A binder to this site on the flavodoxin-like domain-containing protein of Methanobacterium spitsbergense faces a mixed surface, where aliphatic, proline and aromatic residues lie among polar and charged ones. The chemical problem is to cover the nonpolar groups while finding partners for the polar groups that lose their water.

Target sequence: MSKVEIYYFSGTGNSLHVARELKKRIPETKLIPIVSLLNEDVIETKGETIGFVFPIYLSSIPAPVRRFLKKKLI

Starting antibody Fv: VH: EVQLVESGGGLVQPGGSLRLSCAASGYTFSRRFIHWVRQAPGKGLEWIGGILKRIDIEIFSPKFKGRFTISADTSKNTAYLQMNSLRAEDTAVYYCARGERRMSLGYWGQGTLVTVSS VL: DIQMTQSPSSLSASVGDRVTITCRASSSDVDDYVHWYQQKPGKAPKLLIYSADNLQSGVPSRFSGSRSGTDFTLTISSLQPEDFATYYCQQSVDNYTFGQGTKVEIK

Backbone model:
Amino acid sequence: MSKVEIYYFSGTGNSLHVARELKKRIPETKLIPIVSLLNEDVIETKGETIGFVFPIYLSSIPAPVRRFLKKKLI
Amino acid sequence: EVQLVESGGGLVQPGGSLRLSCAASGYTFSRRFIHWVRQAPGKGLEWIGGILKRIDIEIFSPKFKGRFTISADTSKNTAYLQMNSLRAEDTAVYYCARGERRMSLGYWGQGTLVTVSS
Amino acid sequence: DIQMTQSPSSLSASVGDRVTITCRASSSDVDDYVHWYQQKPGKAPKLLIYSADNLQSGVPSRFSGSRSGTDFTLTISSLQPEDFATYYCQQSVDNYTFGQGTKVEIK
Repeated sequence: MSKVEIYYFSGTGNSLHVARELKKRIPETKLIPIVSLLNEDVIETKGETIGFVFPIYLSSIPAPVRRFLKKKLI
Repeated sequence: EVQLVESGGGLVQPGGSLRLSCAASGYTFSRRFIHWVRQAPGKGLEWIGGILKRIDIEIFSPKFKGRFTISADTSKNTAYLQMNSLRAEDTAVYYCARGERRMSLGYWGQGTLVTVSS
Repeated sequence: DIQMTQSPSSLSASVGDRVTITCRASSSDVDDYVHWYQQKPGKAPKLLIYSADNLQSGVPSRFSGSRSGTDFTLTISSLQPEDFATYYCQQSVDNYTFGQGTKVEIK
């Protein structure tokens, strides 16, 4: 069972690379692609620690990440 | 019932352009990803890209980014695939498909054939 | 880029046989974001299994999916005449690549 869940958004691939490097260094880490969950209303989390990795564009959070963060996490 | 219908395929010469349409019905068009997947004759499936109009995001396979663009018109419940600088290897049946849980592709159109030939 | 390697590329089987098709992901990043499709000649693909082991609504229960690490398996417990088709796996983590396909032919 994964103790760390990292939700990532990668518009150019850099954030996936960062997420992968974190996974290598943090045991029991699962990577979760935000884009692949955008059709879902309720997100089931199972980790003890929840992290987010995404780029900042023009000093703002990407729209997909903003939409995802509004969802009900359980 | 959810339905997807592709149109716009045909014969085009190398270097040409073609715009495919995917007319969707039976659900709230803007709230689900629409993807484009192609299949060359006798070959496997190849994902091209997708669009979610609710937040105006497009995602692409790196192979197609730059030559192909994806757009959609919510007022017409239609997604589009614009293909430019077409080559013989772009000859394929082009499908549109709707994203479901974990972005599985649960609904597919019947496909439209694009033939790129001199 | 995540590669999905299917095996075998083709197989011949008789009605009633148990058929097993394997798909290996090049990265554990896929987790259970792997889906299986059936495609008959001249037809669009049809979703069979989503998220490694969930049977899609309307798909016969003779189809099942499983995962062991980065190895994903589609099983047809008793092959029927309508199951002769090509089967594809697909990952939905990054660039949504498909496996090369496995053609199941009647012996």

All structures and statements about binding here come from computation, not from experiment. Binder residues carry H: or L: for the heavy or light chain, and target residues have no prefix. Numbering runs sequentially along each chain and follows no antibody scheme. Each variant is compared with the parent sequence, the best design up to that point.

## Variant 1: L:Y33P

L:Y33P is predicted to weaken binding greatly. In the parent, this CDR-L1 tyrosine rests against P33, S36 and L37. The variant cannot be placed reliably on the target, so its contacts are unknown, but proline removes the aromatic ring and may also distort the backbone.

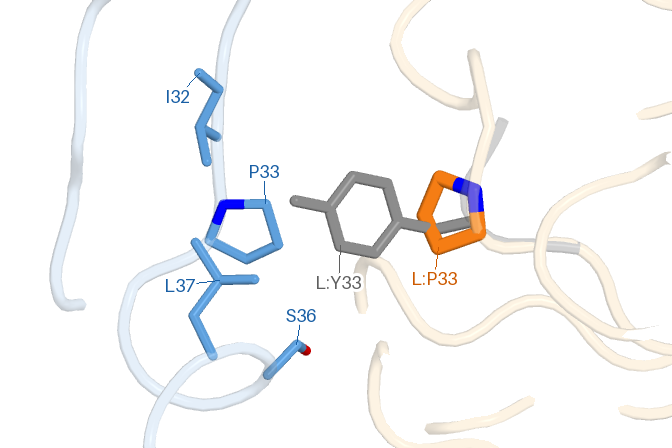
L:Y33P laid onto the parent's pose near I32, P33, S36 and L37, with the old side chain gray, the new one orange and target residues blue. In every panel, a dashed line is a polar contact in that particular model; a bond that most other predictions lack is treated as absent in the text.

## Variant 2: H:L52Y/H:R102F

H:L52Y/H:R102F comes out far behind in the prediction. The CDR-H2 leucine contacts L38, and the CDR-H3 arginine hydrogen-bonds to E40 through its backbone. Either new ring may be hard to accommodate, but no dependable model of the complex emerges to show which.

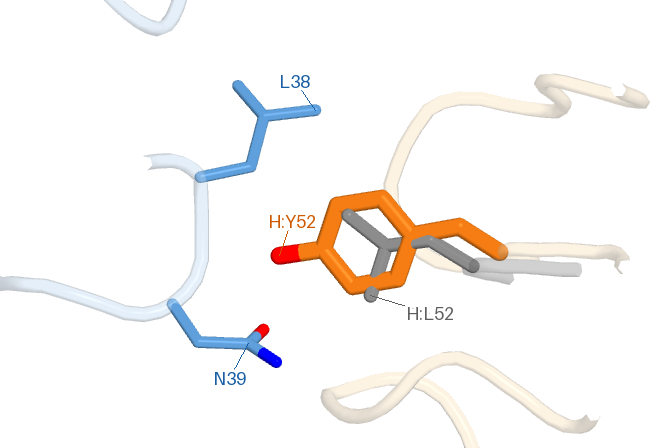
H:L52Y with target residues L38 and N39.

## Variant 3: H:I55F/L:Y33H

H:I55F/L:Y33H is expected to reduce affinity sharply. It enlarges a CDR-H2 side chain that lies against P64 and R67, and puts a smaller, more polar ring where tyrosine covers P33 and L37. The resulting binding geometry is too uncertain to reveal the cause.

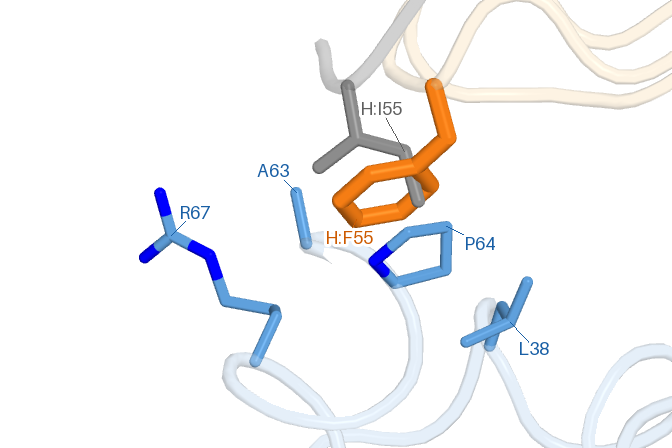
H:I55F with target residues L38, A63, P64 and R67.

## Variant 4: L:Y33F

L:Y33F is predicted to strengthen binding. Phenylalanine keeps the contacts with P33, S36 and L37 and adds I32, while H:I55 gains A63. Since only a hydroxyl is removed, this largely nonpolar patch appears to prefer a plain aromatic ring, consistent with the proline and histidine variants. The mutation enters the parent sequence.

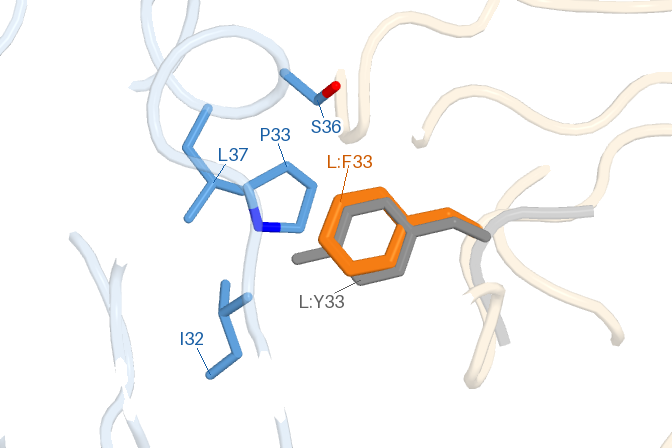
L:Y33F with target residues I32, P33, S36 and L37.

## Variant 5: H:G99I

With H:G99I, the design falls far behind in the prediction. The backbone of this CDR-H3 glycine hydrogen-bonds to N39. A branched side chain may crowd that approach or alter the loop, although the variant gives no trustworthy pose to inspect.

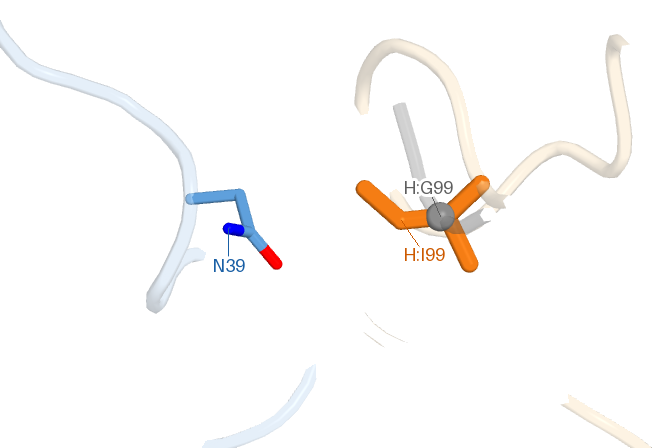
H:G99I with target residue N39.

## Variant 6: H:L52R/L:D31N

H:L52R/L:D31N leaves predicted affinity about the same. H:R52 replaces packing against L38 with a hydrogen bond to its backbone. In CDR-L1, L:N31 still touches K30 but trades the salt bridge for a hydrogen bond to the backbone of target L31. The new bonds may offset the losses, which include H:I55 contacts with A63 and P64 and the H:I57 contact with F9. Neither mutation is kept.

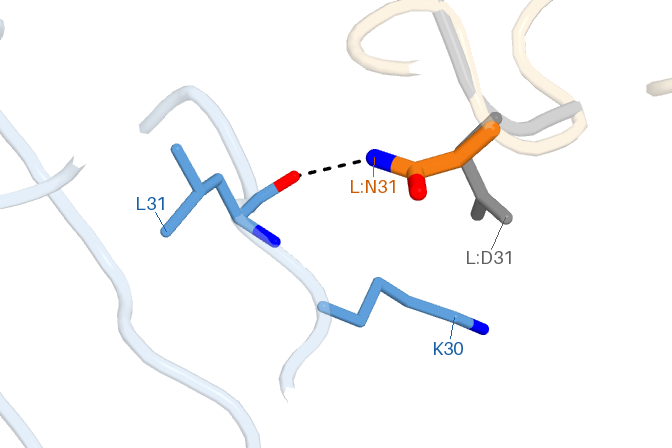
L:D31N with target residues K30 and L31.

## Variant 7: H:I55T/H:I59V

H:I55T/H:I59V comes out about level in the prediction. Threonine retains A63 and P64 and also reaches R67, whereas the shorter H:V59 only grazes V35. H:F33 gains packing against N39. CDR-H2 seems to tolerate this modest trimming, and the parent sequence stands.

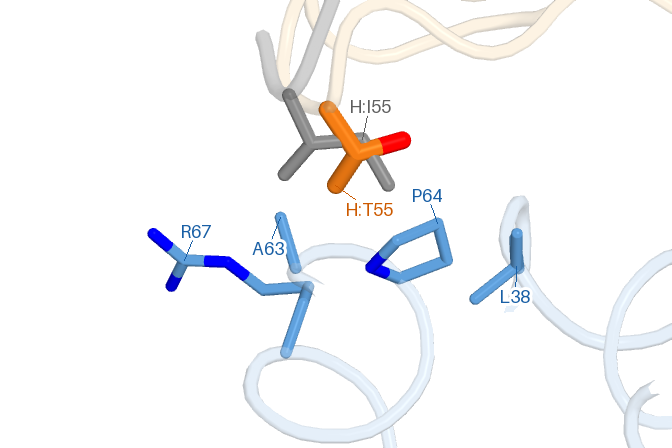
H:I55T with target residues L38, A63, P64 and R67.

## Variant 8: H:R32K/H:R54S

H:R32K/H:R54S is expected to enhance affinity. In CDR-H1, lysine preserves the packing and hydrogen bond with N39 and adds a salt bridge to D41. In CDR-H2, serine replaces a positive charge close to R67 with a hydrogen bond to it. R67 also gains contacts with H:L52 and the H:R31 backbone, though H:I57 loses F9 and L:D29 loses its salt bridge to K23. Relief of repulsion is a plausible contributor, but the mutations are not tested separately. Both are carried forward.

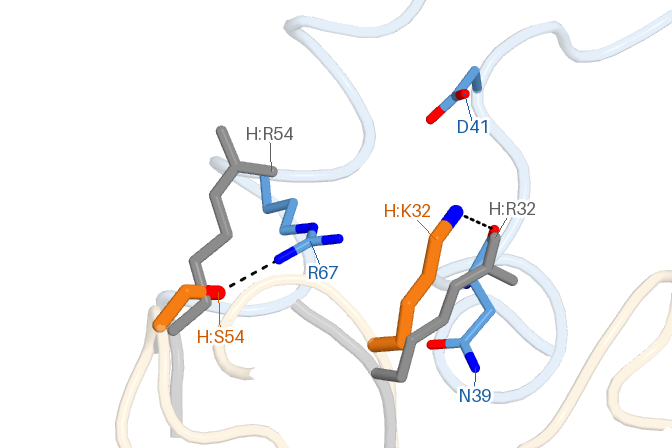
H:R32K/H:R54S with target residues N39, D41 and R67.

## Variant 9: L:V93F/L:D94V

L:V93F/L:D94V, in CDR-L3, comes out ahead in the prediction. Where L:V93 reaches only P33, phenylalanine spans Y8, L16, L31 and P33. L:V94 brushes Y8 and L16, replacing an aspartate with no lasting contact. The F9 contact and K23 salt bridge return, while the D41 salt bridge disappears. Greater burial of nonpolar surface probably explains the gain, and both mutations join the parent sequence.

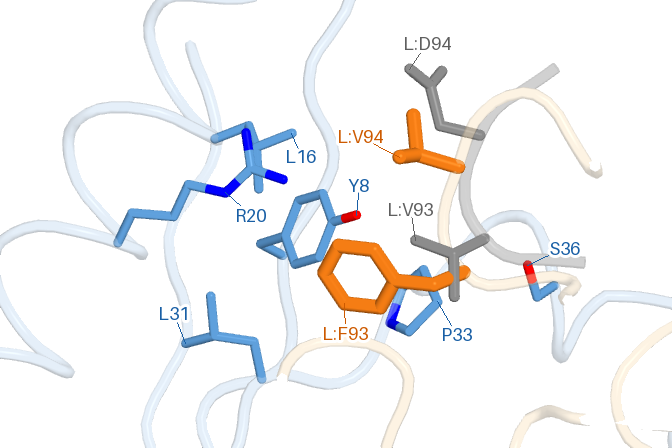
L:V93F/L:D94V with target residues Y8, L16, R20, L31, P33 and S36.

## Variant 10: H:I55G/H:R98E

H:I55G/H:R98E is predicted to weaken binding. Glycine gives up the packing against A63, P64 and R67, and H:K32 loses its hydrogen bond to the N39 backbone. Lost packing is the most visible explanation. Neither H:R98 nor H:E98 steadily contacts the target, but the charge reversal could affect CDR-H3 indirectly.

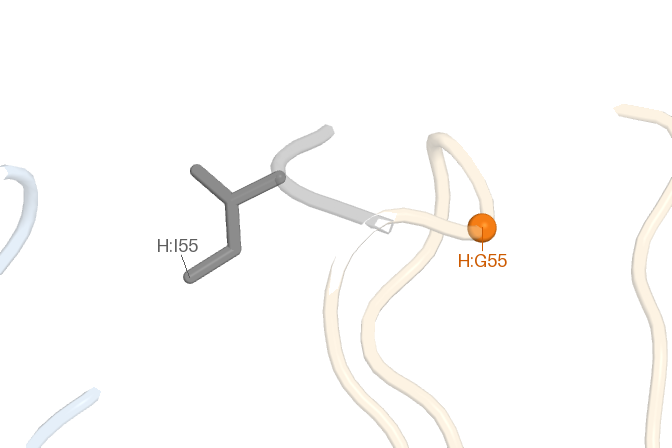
H:I55G, with the parent binder laid onto the new pose and no target residue near enough to draw.

## Variant 11: H:I55L/L:F93N

H:I55L/L:F93N is expected to reduce affinity. Leucine keeps the same partners as isoleucine, but asparagine loses Y8, L16 and L31, retaining only P33. This points to the missing ring, although H:I57 also loses F9 and the charge of H:R31 comes close to R67.

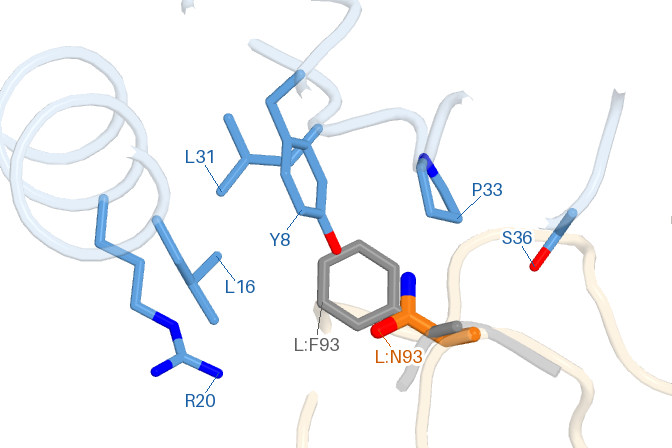
L:F93N with target residues Y8, L16, R20, L31, P33 and S36.

## Variant 12: H:S30E/H:E100N

Predicted binding is essentially unchanged by H:S30E/H:E100N. The CDR-H1 position has no persistent target contact either way, and the CDR-H3 position goes from skimming N39 and E40 to skimming N39 alone. H:K32 regains its salt bridge to D41 without a net benefit, and the parent sequence is retained.

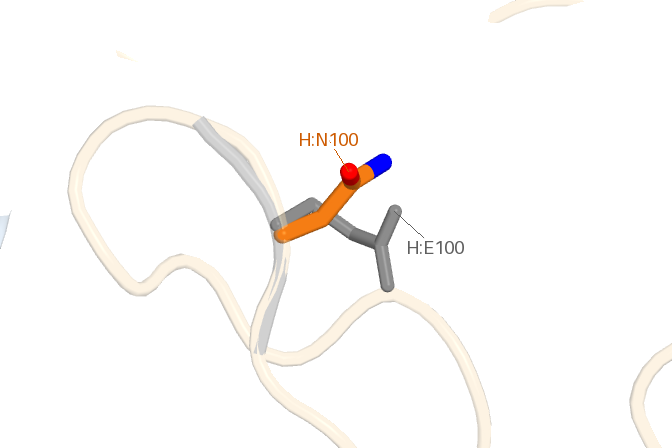
H:E100N, with no target residue near enough to draw.

## Variant 13: H:F33W/L:Q56E

H:F33W/L:Q56E comes out behind in the prediction. H:F33 in CDR-H1 sits against V35 and L38 and hydrogen-bonds to N39 through its backbone, whereas tryptophan makes only glancing contact with them. H:K32 and H:M103 also lose contacts with N39, despite gains by CDR-L3 at Y8 and L16. The CDR-L2 mutation has no steady target contact, so the larger ring is the likelier cause.

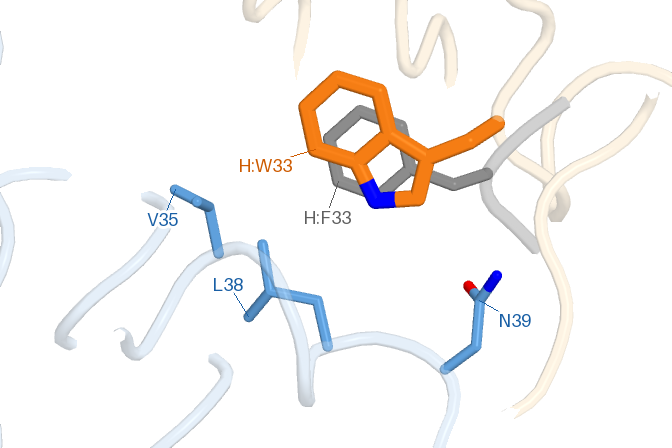
H:F33W with target residues V35, L38 and N39.

## Variant 14: H:S54R/H:M103I

H:S54R/H:M103I is predicted to weaken binding substantially. Arginine returns a positive charge to the vicinity of R67 in place of a hydrogen bond. In CDR-H3, isoleucine still touches S36 but lacks methionine's backbone-to-backbone hydrogen bond with it and its packing against N39. H:K32 and H:F33 lose their bonds to N39 as well, so both mutations may contribute.

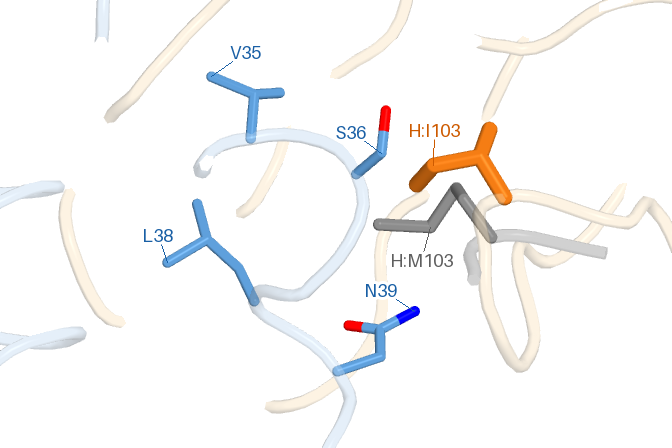
H:M103I with target residues V35, S36, L38 and N39.

## Variant 15: H:F33W/H:S54R

H:F33W/H:S54R is expected to reduce affinity greatly. Tryptophan contacts V35 and N39 but loses L38 and the hydrogen bond to N39, while H:K32 releases N39 and H:I55 loses A63. H:R54 again lies against the like-charged R67. The loss is larger than in variant 13, which shares the tryptophan, suggesting that the arginine carries its own penalty.

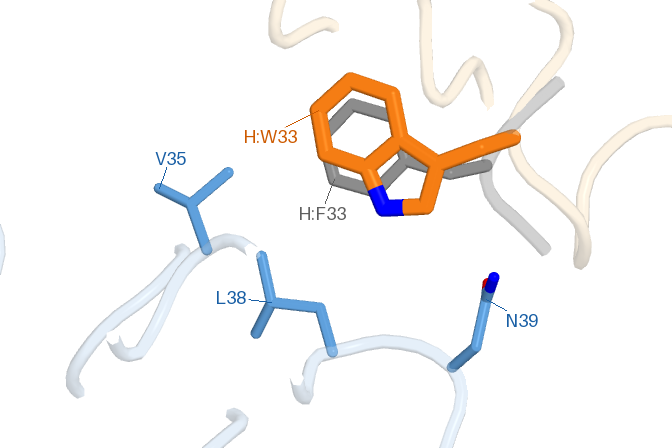
H:F33W in this variant, with target residues V35, L38 and N39.

## Variant 16: H:G99Q/H:M103S

The prediction puts H:G99Q/H:M103S far behind the parent sequence. Glutamine keeps the backbone bond to N39, packs against it and hydrogen-bonds to the V35 backbone. Serine adds a hydrogen bond to S36 but gives up methionine's contact with N39, and H:K32 loses its N39 hydrogen bond. With further gains in the light chain, the contacts do not explain so large a loss. Loop strain or the cost of burying polar groups may be involved.

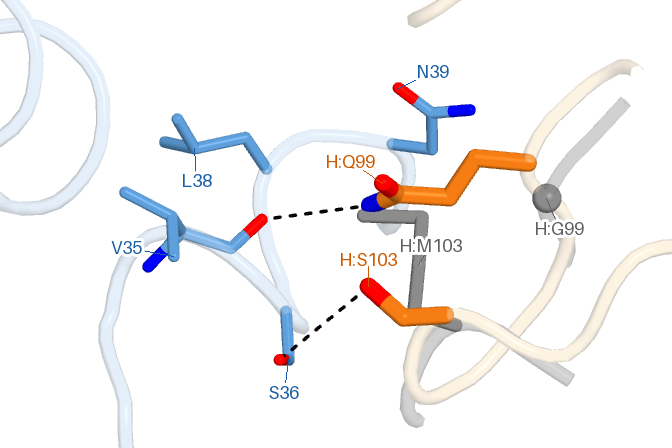
H:G99Q/H:M103S with target residues V35, S36, L38 and N39.

## Variant 17: H:I55V/H:I57L

H:I55V/H:I57L has little effect on expected affinity. Valine maintains the contacts with A63, P64 and R67, and leucine keeps F9 and P64 while adding V35. These CDR-H2 positions appear to accept similar aliphatic side chains, and the mutations are not carried forward.

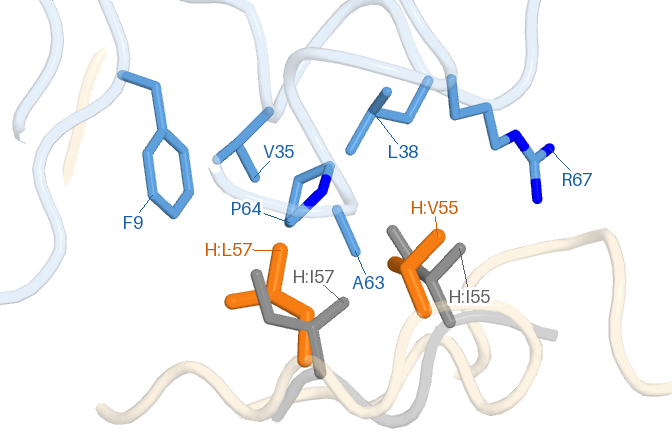
H:I55V/H:I57L with target residues F9, V35, L38, A63, P64 and R67.

## Final design and site preferences

The best design is variant 9, which carries H:R32K/H:R54S/L:Y33F/L:V93F/L:D94V. It comes out far ahead of the starting antibody in the prediction, with moderate confidence in the modelled interface.

Final sequence: VH: EVQLVESGGGLVQPGGSLRLSCAASGYTFSRKFIHWVRQAPGKGLEWIGGILKSIDIEIFSPKFKGRFTISADTSKNTAYLQMNSLRAEDTAVYYCARGERRMSLGYWGQGTLVTVSS VL: DIQMTQSPSSLSASVGDRVTITCRASSSDVDDFVHWYQQKPGKAPKLLIYSADNLQSGVPSRFSGSRSGTDFTLTISSLQPEDFATYYCQQSFVNYTFGQGTKVEIK

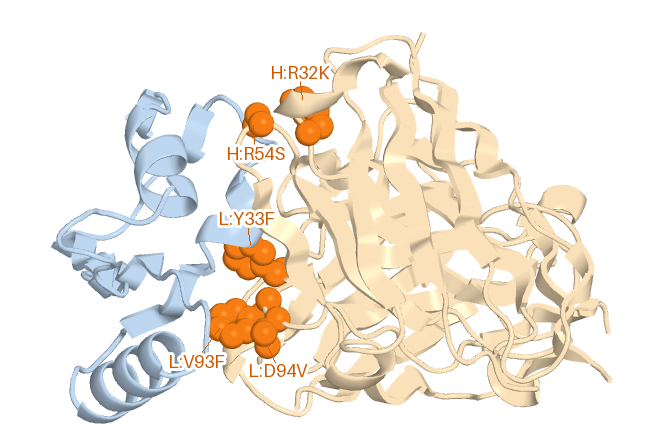
The final complex, with the target pale blue, the binder pale orange and side chains that differ from the start as orange spheres.

In the light chain, the predictions favor nonpolar rings around target P33: L:F33 toward I32 and L37, and L:F93 toward Y8, L16 and L31. Only the first is supported by a single mutation, as the second arrives with L:V94. Alongside them, L:D29 pairs with R20 and K23, L:D31 pairs with K30, and L:S92 and L:Y96 hydrogen-bond to S36, though none of these is tested alone.

In the heavy chain, the predictions favor keeping H:F33, H:G99 and H:M103 against the stretch from V35 to N39, with H:K32 bonded to the N39 backbone. Beside R67 they prefer a small, neutral hydrogen-bonding residue such as H:S54. Medium-sized, mostly aliphatic side chains suit H:I55, H:I57 and H:I59, with some latitude.

The predictions argue against proline at L:F33 and a large side chain at H:G99. On the less direct evidence of paired mutations, they also disfavor arginine at H:S54, tryptophan at H:F33, glycine or phenylalanine at H:I55, replacement of H:M103, and loss of the L:F93 ring.